The binder covers a largely hydrophobic surface of its target, a 4-fold beta flower domain-containing protein from a Chitinophagaceae bacterium. One face of a helix presents a tryptophan among methionines and branched aliphatic side chains, and neighbouring strands and histidine-bearing loops complete the site.

Target sequence: MYPIINQQQKVIAYFYHHMIIDNSLQQVMGIVLGDIVYGYHNKPVGKLLHGNFRNADGKLLGMIADEHLHLQPSTDEMKHYIVQGWQIVMQVKDHTAMWVKEVSQWHQESITEVLMNHFPIGLALAVD

The binder is a nanobody (VHH), starting from this sequence: DVQLVESGGGLVQAGGSLRLSCAASGFTISDSNTYWGRQAPGKGREWVSGIDGEYGPTAYASSVKGRFTISRDNAKNTLYLQMNNLKPEDTALYYCVKAKTDDPFLAFRSDDNNYWGQGTQVTVSS

The two are predicted to dock like this:
């Protein structure tokens, strides 16, 4: 797994196999479809461009760290994650191209905070 | 060459059942992400069900969950869709789909990311 870091270089989530996985390694919070980021809402959250997560205004939400490639999920964890990722992708209705400029400014909310705003209550209660 | 040949479609009354088959060649079905898609008259293609090749979990569109079951027979290199309690809204051309990559989510991208069969017609009368 690849750590996702905030502006303070703290690990806030993990990226693996097109999935954004929470810091506790319990849940898929979002997926990347092509370069477009989706959570559990049917609208895009932003893009992953050149290792950087960005909102629609191009502001930074998180960065994939270069130096931490050591975390590997188990087969059982991957089965669990992929089912959650499919729940997200099945709700995608408007998968169209979008343009996102790359600016140096950070957004106030991180990628995990933005994704949590779309997290369904029923799925949160089903967390093991 | 990748080939996907669907069969098992037909005319059935509402509440009935059908089993679709997809004979795959040119690849090993257990190593690939494979899906069933459908297209109703005058509508776009929609995702129905998928099975992950590497890890094996299945998923379903909400409209078919609990009624449809995806499975595969790796020895026959064949994908199946068991469709129970069929409704007129299930009337469509059903396609077997193979992803071109190991990305588990590309079913919702362009057709260029997938191989598609020719389809088998399912017609559900009221």
């Amino acid at each position: 797994m690849y750590p996702i870091i905030n502006q303070q270089q703290k690990v806030i989530a993990y990226f693996y196999h097109h999935m954004i996985i929470d810091n506790s390694l319990q849940q898929v919070m979002g997926i990347v479809l092509g370069d477009i980021v989706y959570g559990y809402h049917n609208k895009p959250v932003g893009k992953l461009l050149h290792g950087n997560f960005r909102n629609a205004d191009g502001k930074l939400l998180g960065m994939i760290a270069d130096e931490h490639l050591h975390l590997q999920p188990s087969t059982d964890e991957m089965k669990h994650y992929i089912v959650q990722g499919w729940q997200i992708v099945m709700q995608v209705k408007d998968h169209t191209a979008m343009w996102v400029k790359e600016v140096s400014q950070w957004h106030q909310e991180s990628i995990t905070e933005v994704l949590m705003n779309h997290f369904p209550i029923g799925l949160a209660l089903a967390v093991d | 060459d990748v080939q996907l040949v669907e069969s098992g479609g037909g005319l059935v009354q509402a509440g009935g059942s059908l089993r679709l088959s997809c004979a795959a060649s040119g690849f090993t079905i257990s190593d690939s992400n494979t899906y069933w898609g459908r297209q109703a008259p005058g509508k776009g293609r929609e995702w129905v069900s998928g099975i992950d090749g590497e890890y094996g979990p299945t998923a379903y569109a909400s409209s078919v969950k609990g009624r449809f079951t995806i499975s595969r027979d790796n020895a026959k290199n064949t994908l199946y869709l068991q469709m129970n309690n069929l409704k007129p809204e299930d009337t469509a051309l059903y396609y077997c789909v193979k992803a071109k990559t190991d990305d588990p989510f590309l079913a919702f991208r362009s057709d260029d990311n997938n191989y598609w069969g020719q389809g088998t017609q399912v017609t559900v009368s009221s």

Residues are numbered sequentially along each chain, not by an antibody scheme. Every structure and outcome here is computed rather than measured, so effects on binding are best read as plausible guesses. Each mutant is made from the incumbent, the best design so far, and compared with it.

## Mutant 1: F105W

F105, in the binder's CDR3, lies between target H18, M19 and I31 and the helix residues G85, W86 and V89. With tryptophan here, the modelled interface is essentially unchanged, and the starting design remains the incumbent. W105 keeps most of the packing, reaches target L33 and hydrogen-bonds to the H18 backbone. Binder P104 loses its backbone hydrogen bond to target W86, which may offset those gains.

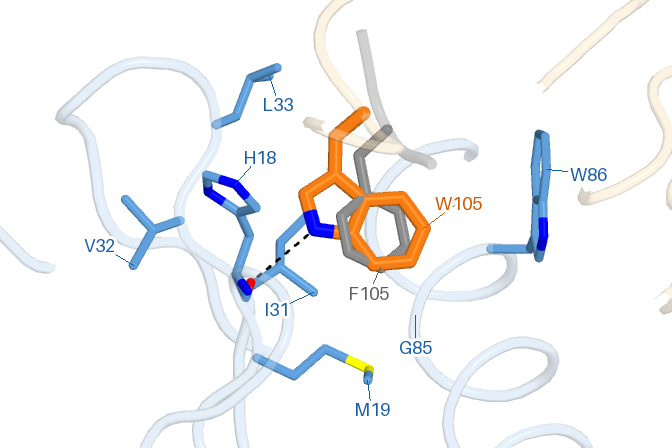
F105W near target H18, L33 and W86, with the old side chain gray, the new one orange and target residues blue. Only one of the repeated predictions is pictured each time, with dashes for its possible hydrogen bonds; the discussion ignores those that don't recur across predictions.

## Mutant 2: I51V and P57F

Both edits fall in CDR2, where I51 grazes target W86 and P57 rests on K79 and I82. The modelled interface deteriorates, and no reliable pose emerges. Phenylalanine may be too bulky against the helix, or the smaller valine may support the loop less well.

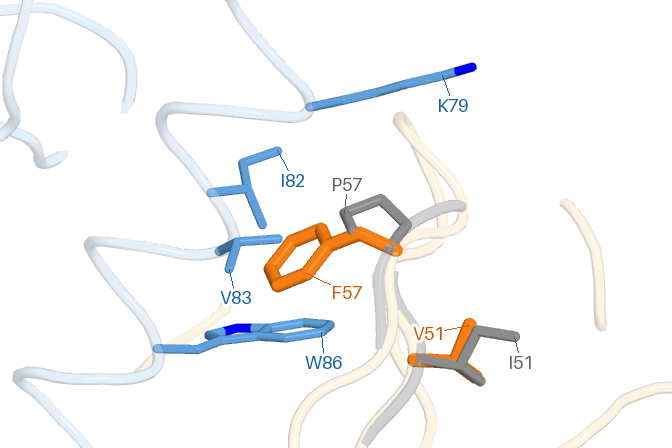
P57F and I51V laid onto the incumbent's pose, beside target K79, I82, V83 and W86.

## Mutant 3: Y55G and P57V

In CDR2, Y55 covers target T75, M78 and I82, while P57 meets K79 and I82. The pair of edits improves the modelled interface, and both are carried forward. G55 makes no lasting contact, but V57 extends its reach to target V83 and W86.

Elsewhere, binder N33 meets target W86, Y35 meets M90, and S62 hydrogen-bonds to Q91, although CDR3 gives up contacts with target V89 and L33. Valine plausibly suits the nonpolar helix face, and removing the tyrosine may let the binder settle differently. Neither edit can be credited alone.

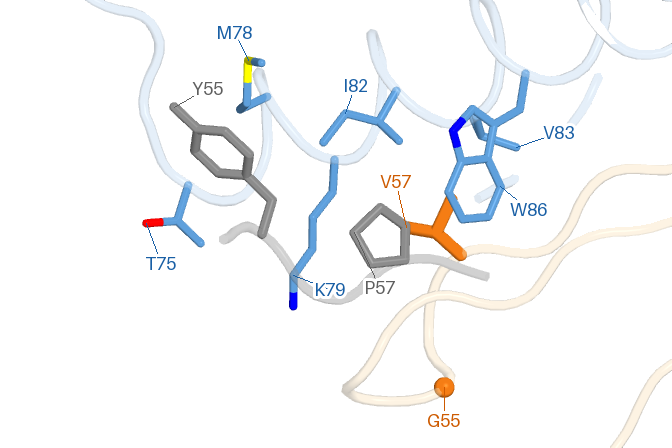
Y55G and P57V along target T75, M78, K79, I82, V83 and W86.

## Mutant 4: P104L

P104, in CDR3, now leans on target I82, and its backbone hydrogen-bonds to W86. Leucine makes the modelled interface deteriorate sharply, leaving the binder's placement uncertain. Both side chains are nonpolar, so the likelier loss is proline's restraint on the backbone, which may help shape the loop.

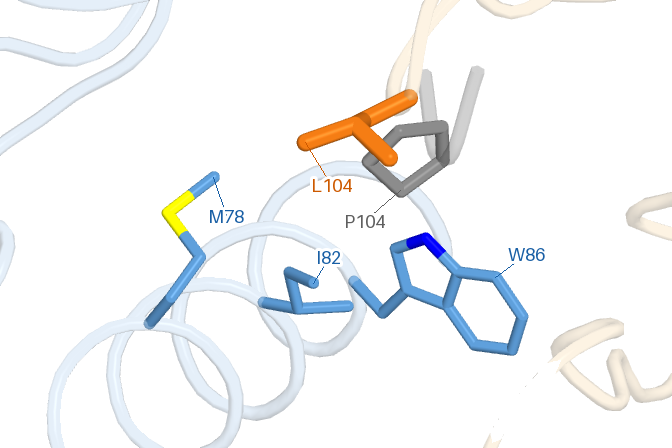
P104L beside target M78, I82 and W86.

## Mutant 5: Y35L and P104S

Y35, in CDR1, touches target W86 and M90, and binder P104 engages target I82 and W86. A large deterioration of the modelled interface follows, with no dependable pose to inspect. The mutant gives up both an aromatic ring and a rigid loop residue, and either loss could be responsible.

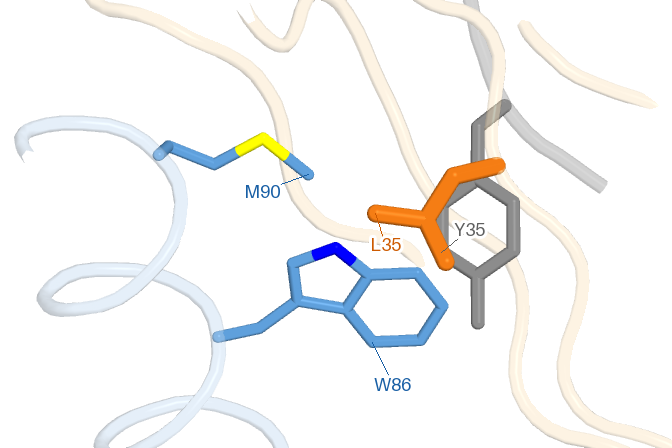
Y35L beside target W86 and M90.

## Mutant 6: F105Y

This edit adds a hydroxyl to the CDR3 ring that sits among target M19, I31, G85 and W86. The modelled interface deteriorates severely, and the binder cannot be placed with confidence. Since the larger tryptophan is tolerated in the starting design, size alone is an unlikely cause. Burying a polar group at the ring's tip may be the cost.

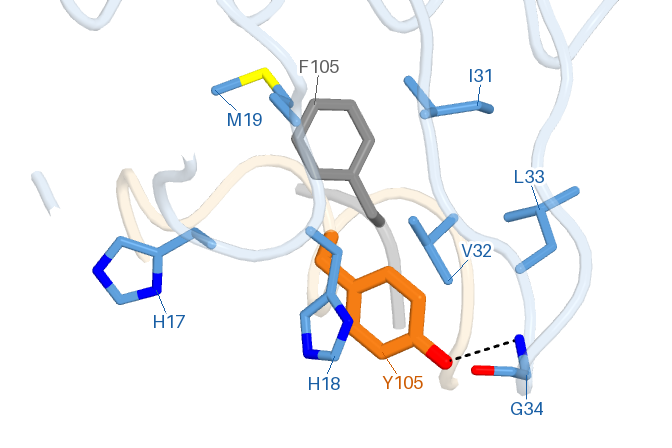
F105Y near target H18, M19, I31 and L33.

## Mutant 7: F108H

F108, further along CDR3, bridges target L33 on a strand and W86, V89 and M90 on the helix. With histidine, the modelled interface deteriorates greatly, and no convincing pose remains. The smaller, more polar ring probably finds few partners for its nitrogens in this greasy patch.

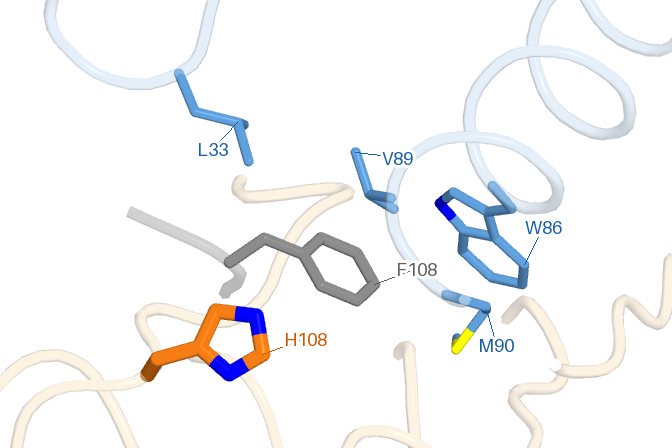
F108H laid onto the incumbent's pose, among target L33, W86, V89 and M90.

## Mutant 8: F108W

Here a larger aromatic replaces the phenylalanine that contacts target L33, W86, V89 and M90. The result is a steep deterioration of the modelled interface and an unresolved pose. Tryptophan offers ample hydrophobic surface, so the trouble is probably one of fit.

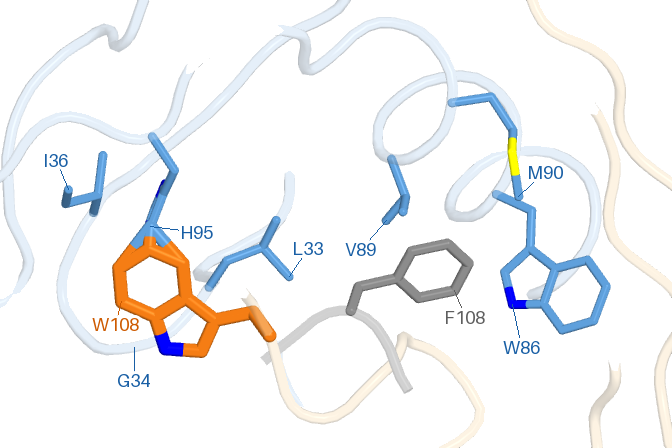
F108W among target L33, W86, V89, M90 and H95.

## Mutant 9: G50D

G50, in CDR2, has no side chain and only brushes target W86 and M90. Aspartate causes the modelled interface to deteriorate markedly. D50 hydrogen-bonds to target W86, but the pose shifts. Although some contacts form elsewhere, binder N33, Y35 and V57 lose their respective contacts with target W86, M90 and I82. One hydrogen bond probably cannot repay crowding a charge against a nonpolar surface.

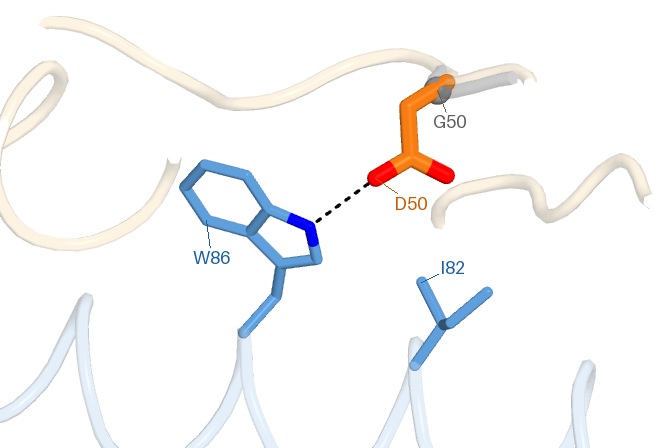
G50D near target I82 and W86, with the incumbent laid onto the new pose.

## Mutant 10: F105R

Arginine takes the place of the CDR3 ring lodged against target M19, I31, G85 and W86. The modelled interface deteriorates badly, with no trustworthy pose. A charged group is costly to strip of water, and this pocket appears to offer little in return.

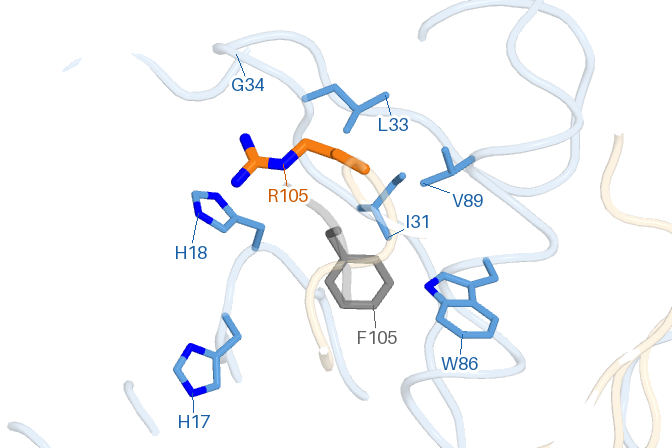
F105R near target H18, I31, L33, W86 and V89.

## Mutant 11: P104Y and R109K

Within CDR3, P104 contacts target I82 and W86, while R109 skims H18, L33 and G34. Together the edits make the modelled interface deteriorate. Y104 keeps the backbone hydrogen bond and adds target M78, and K109 lies against target H95. The pose shifts, however, and the contacts that binder N33, Y35 and S62 gain in mutant 3 disappear. Those losses may outweigh the new packing, though which edit causes them is unknown.

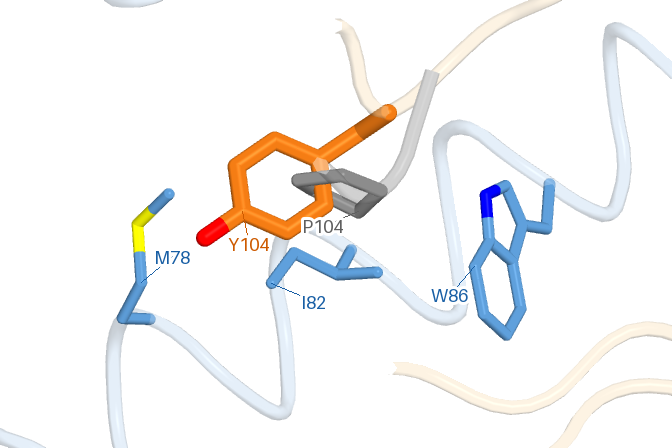
P104Y beside target M78, I82 and W86.

## Mutant 12: D52N

D52, in CDR2, makes only glancing contact with target W86, and asparagine keeps its shape while removing its charge. The modelled interface improves, so this mutant becomes the incumbent. N52 touches W86 just as lightly, but over in CDR3, D103 gains a hydrogen bond to target H18, against which binder F105 also settles. A neutral amide may sit more easily beside the helix, although the local contacts do not explain the gain.

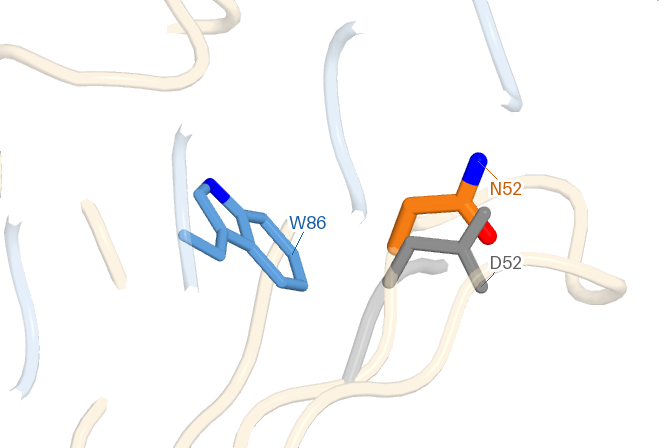
D52N beside target W86.

## Mutant 13: G50W and R109Y

Two aromatics enter, one where binder G50 grazes target W86 and M90, the other where binder R109 now rests on target G34. The modelled interface deteriorates drastically, and the pose is undetermined. Together with G50D, this suggests little room at position 50, but the tyrosine may also contribute.

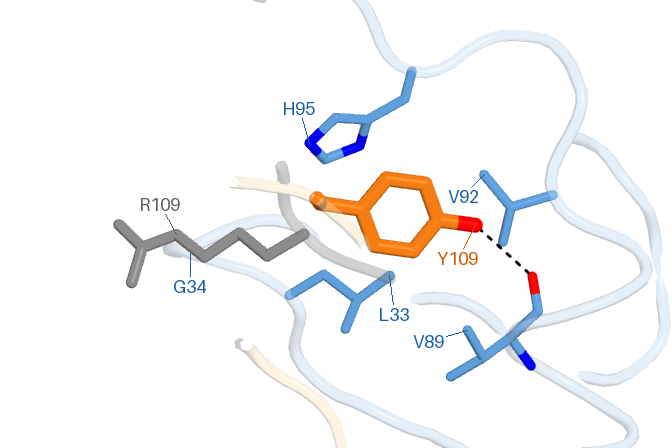
R109Y near target L33, G34, V89 and H95.

## Mutant 14: Y35T

Binder Y35, which in this incumbent lies against target W86, becomes a short, branched threonine. A severe deterioration of the modelled interface results, without a reliable pose. Threonine retains a hydroxyl but probably cannot span the distance to the target's tryptophan.

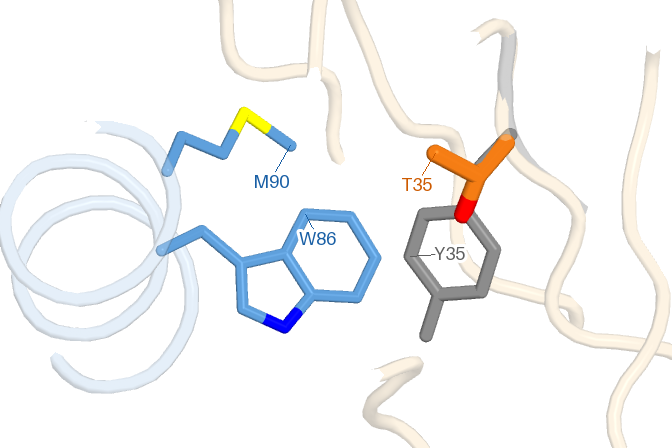
Y35T laid onto the incumbent's pose, beside target W86 and M90.

## Mutant 15: Y35S

Serine, small and unbranched, replaces the same CDR1 tyrosine against target W86. Again the modelled interface deteriorates sharply, and the binder finds no clear placement. The shared result points to the missing tyrosine side chain more than to threonine's branching.

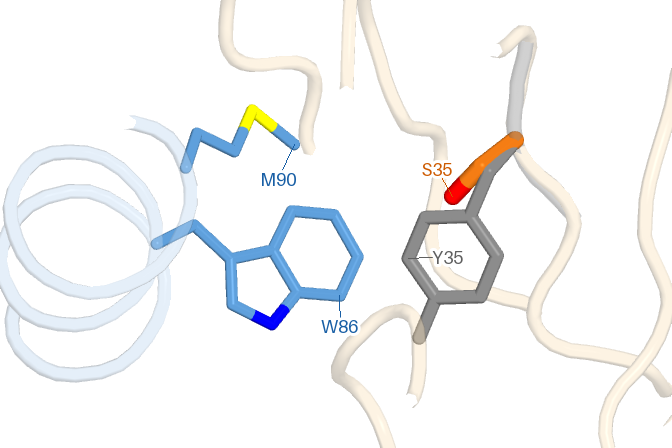
Y35S laid onto the incumbent's pose, beside target W86 and M90.

## Mutant 16: R109E

This edit reverses the charge of the CDR3 residue that touches target G34, in a loop. It improves the modelled interface and joins the incumbent. E109 lies along target L33 and hydrogen-bonds to the G34 backbone, while binder V57 loses contact with target W86. A carboxylate can accept a hydrogen bond from a backbone NH, as arginine's side chain cannot, which likely explains the preference.

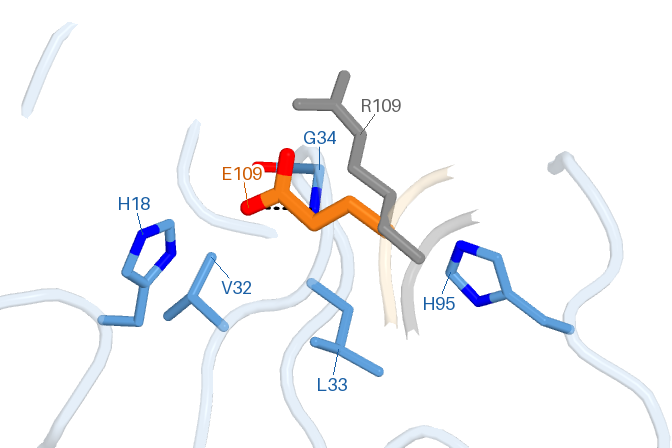
R109E near target H18, L33, G34 and H95.

## Mutant 17: Y35F and D103P

Binder Y35 rests on target W86, and D103, in CDR3, hydrogen-bonds to target H18. With both replaced, the modelled interface deteriorates greatly, and no pose is credible. Proline removes the hydrogen-bonding side chain and may distort the loop, while phenylalanine lacks the tyrosine hydroxyl. Their effects cannot be separated.

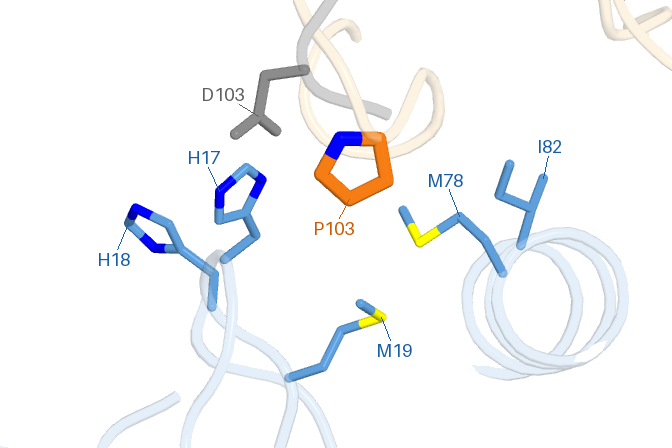
D103P near target H17, H18, M19, M78 and I82.

## Mutant 18: F108L

Leucine offers an aliphatic substitute for the CDR3 ring that spans target L33, W86, V89 and M90. The modelled interface deteriorates steeply. L108 holds only V89 of that patch, and binder D103 loses its hydrogen bond to target H18. Hydrophobicity alone seems insufficient without the breadth of the phenyl ring.

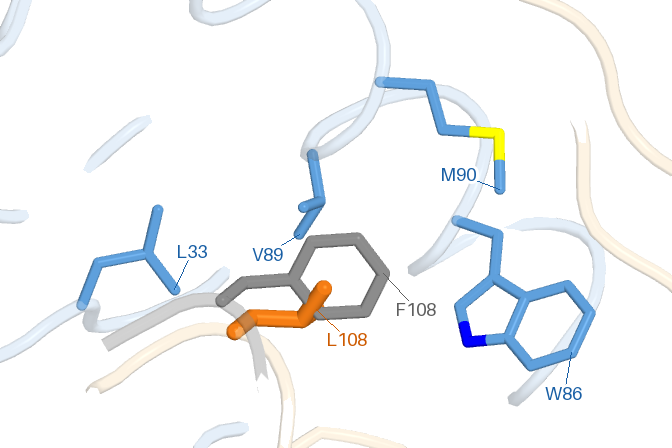
F108L among target L33, W86, V89 and M90.

## The final design and what the target wants

The best design is mutant 16, which carries D52N, Y55G, P57V and R109E. Its modelled interface improves greatly on the starting one and is predicted with confidence.

Final sequence: DVQLVESGGGLVQAGGSLRLSCAASGFTISDSNTYWGRQAPGKGREWVSGINGEGGVTAYASSVKGRFTISRDNAKNTLYLQMNNLKPEDTALYYCVKAKTDDPFLAFESDDNNYWGQGTQVTVSS

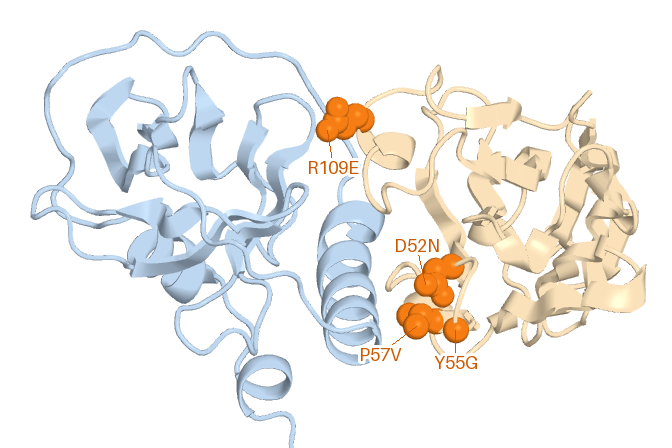
The final complex, with the target pale blue, the binder pale orange and side chains that differ from the start as orange spheres.

The predictions favor a binder that surrounds target W86, here with Y35, N52, A59, F105, F108 and a backbone hydrogen bond from P104, while framework W47 covers target M90. Two CDR3 rings link the target's helix to its strands. Binder position 105 suits phenylalanine and, in the starting design, tolerates tryptophan. Position 108 prefers phenylalanine to every alternative tried. Tyrosine at 35, proline at 104 and glycine at 50 are also best retained.

Around this core, the predictions favor neutral asparagine at binder position 52, valine at 57 together with glycine at 55, and carboxylates at 103 and 109 that hydrogen-bond to target H18 and the G34 backbone. They disfavor a hydroxyl or positive charge at 105, small side chains at 35, and charge or probably bulk at 50. New contacts that come at the price of a shifted pose and lost packing on W86 and M90 appear to be a poor trade.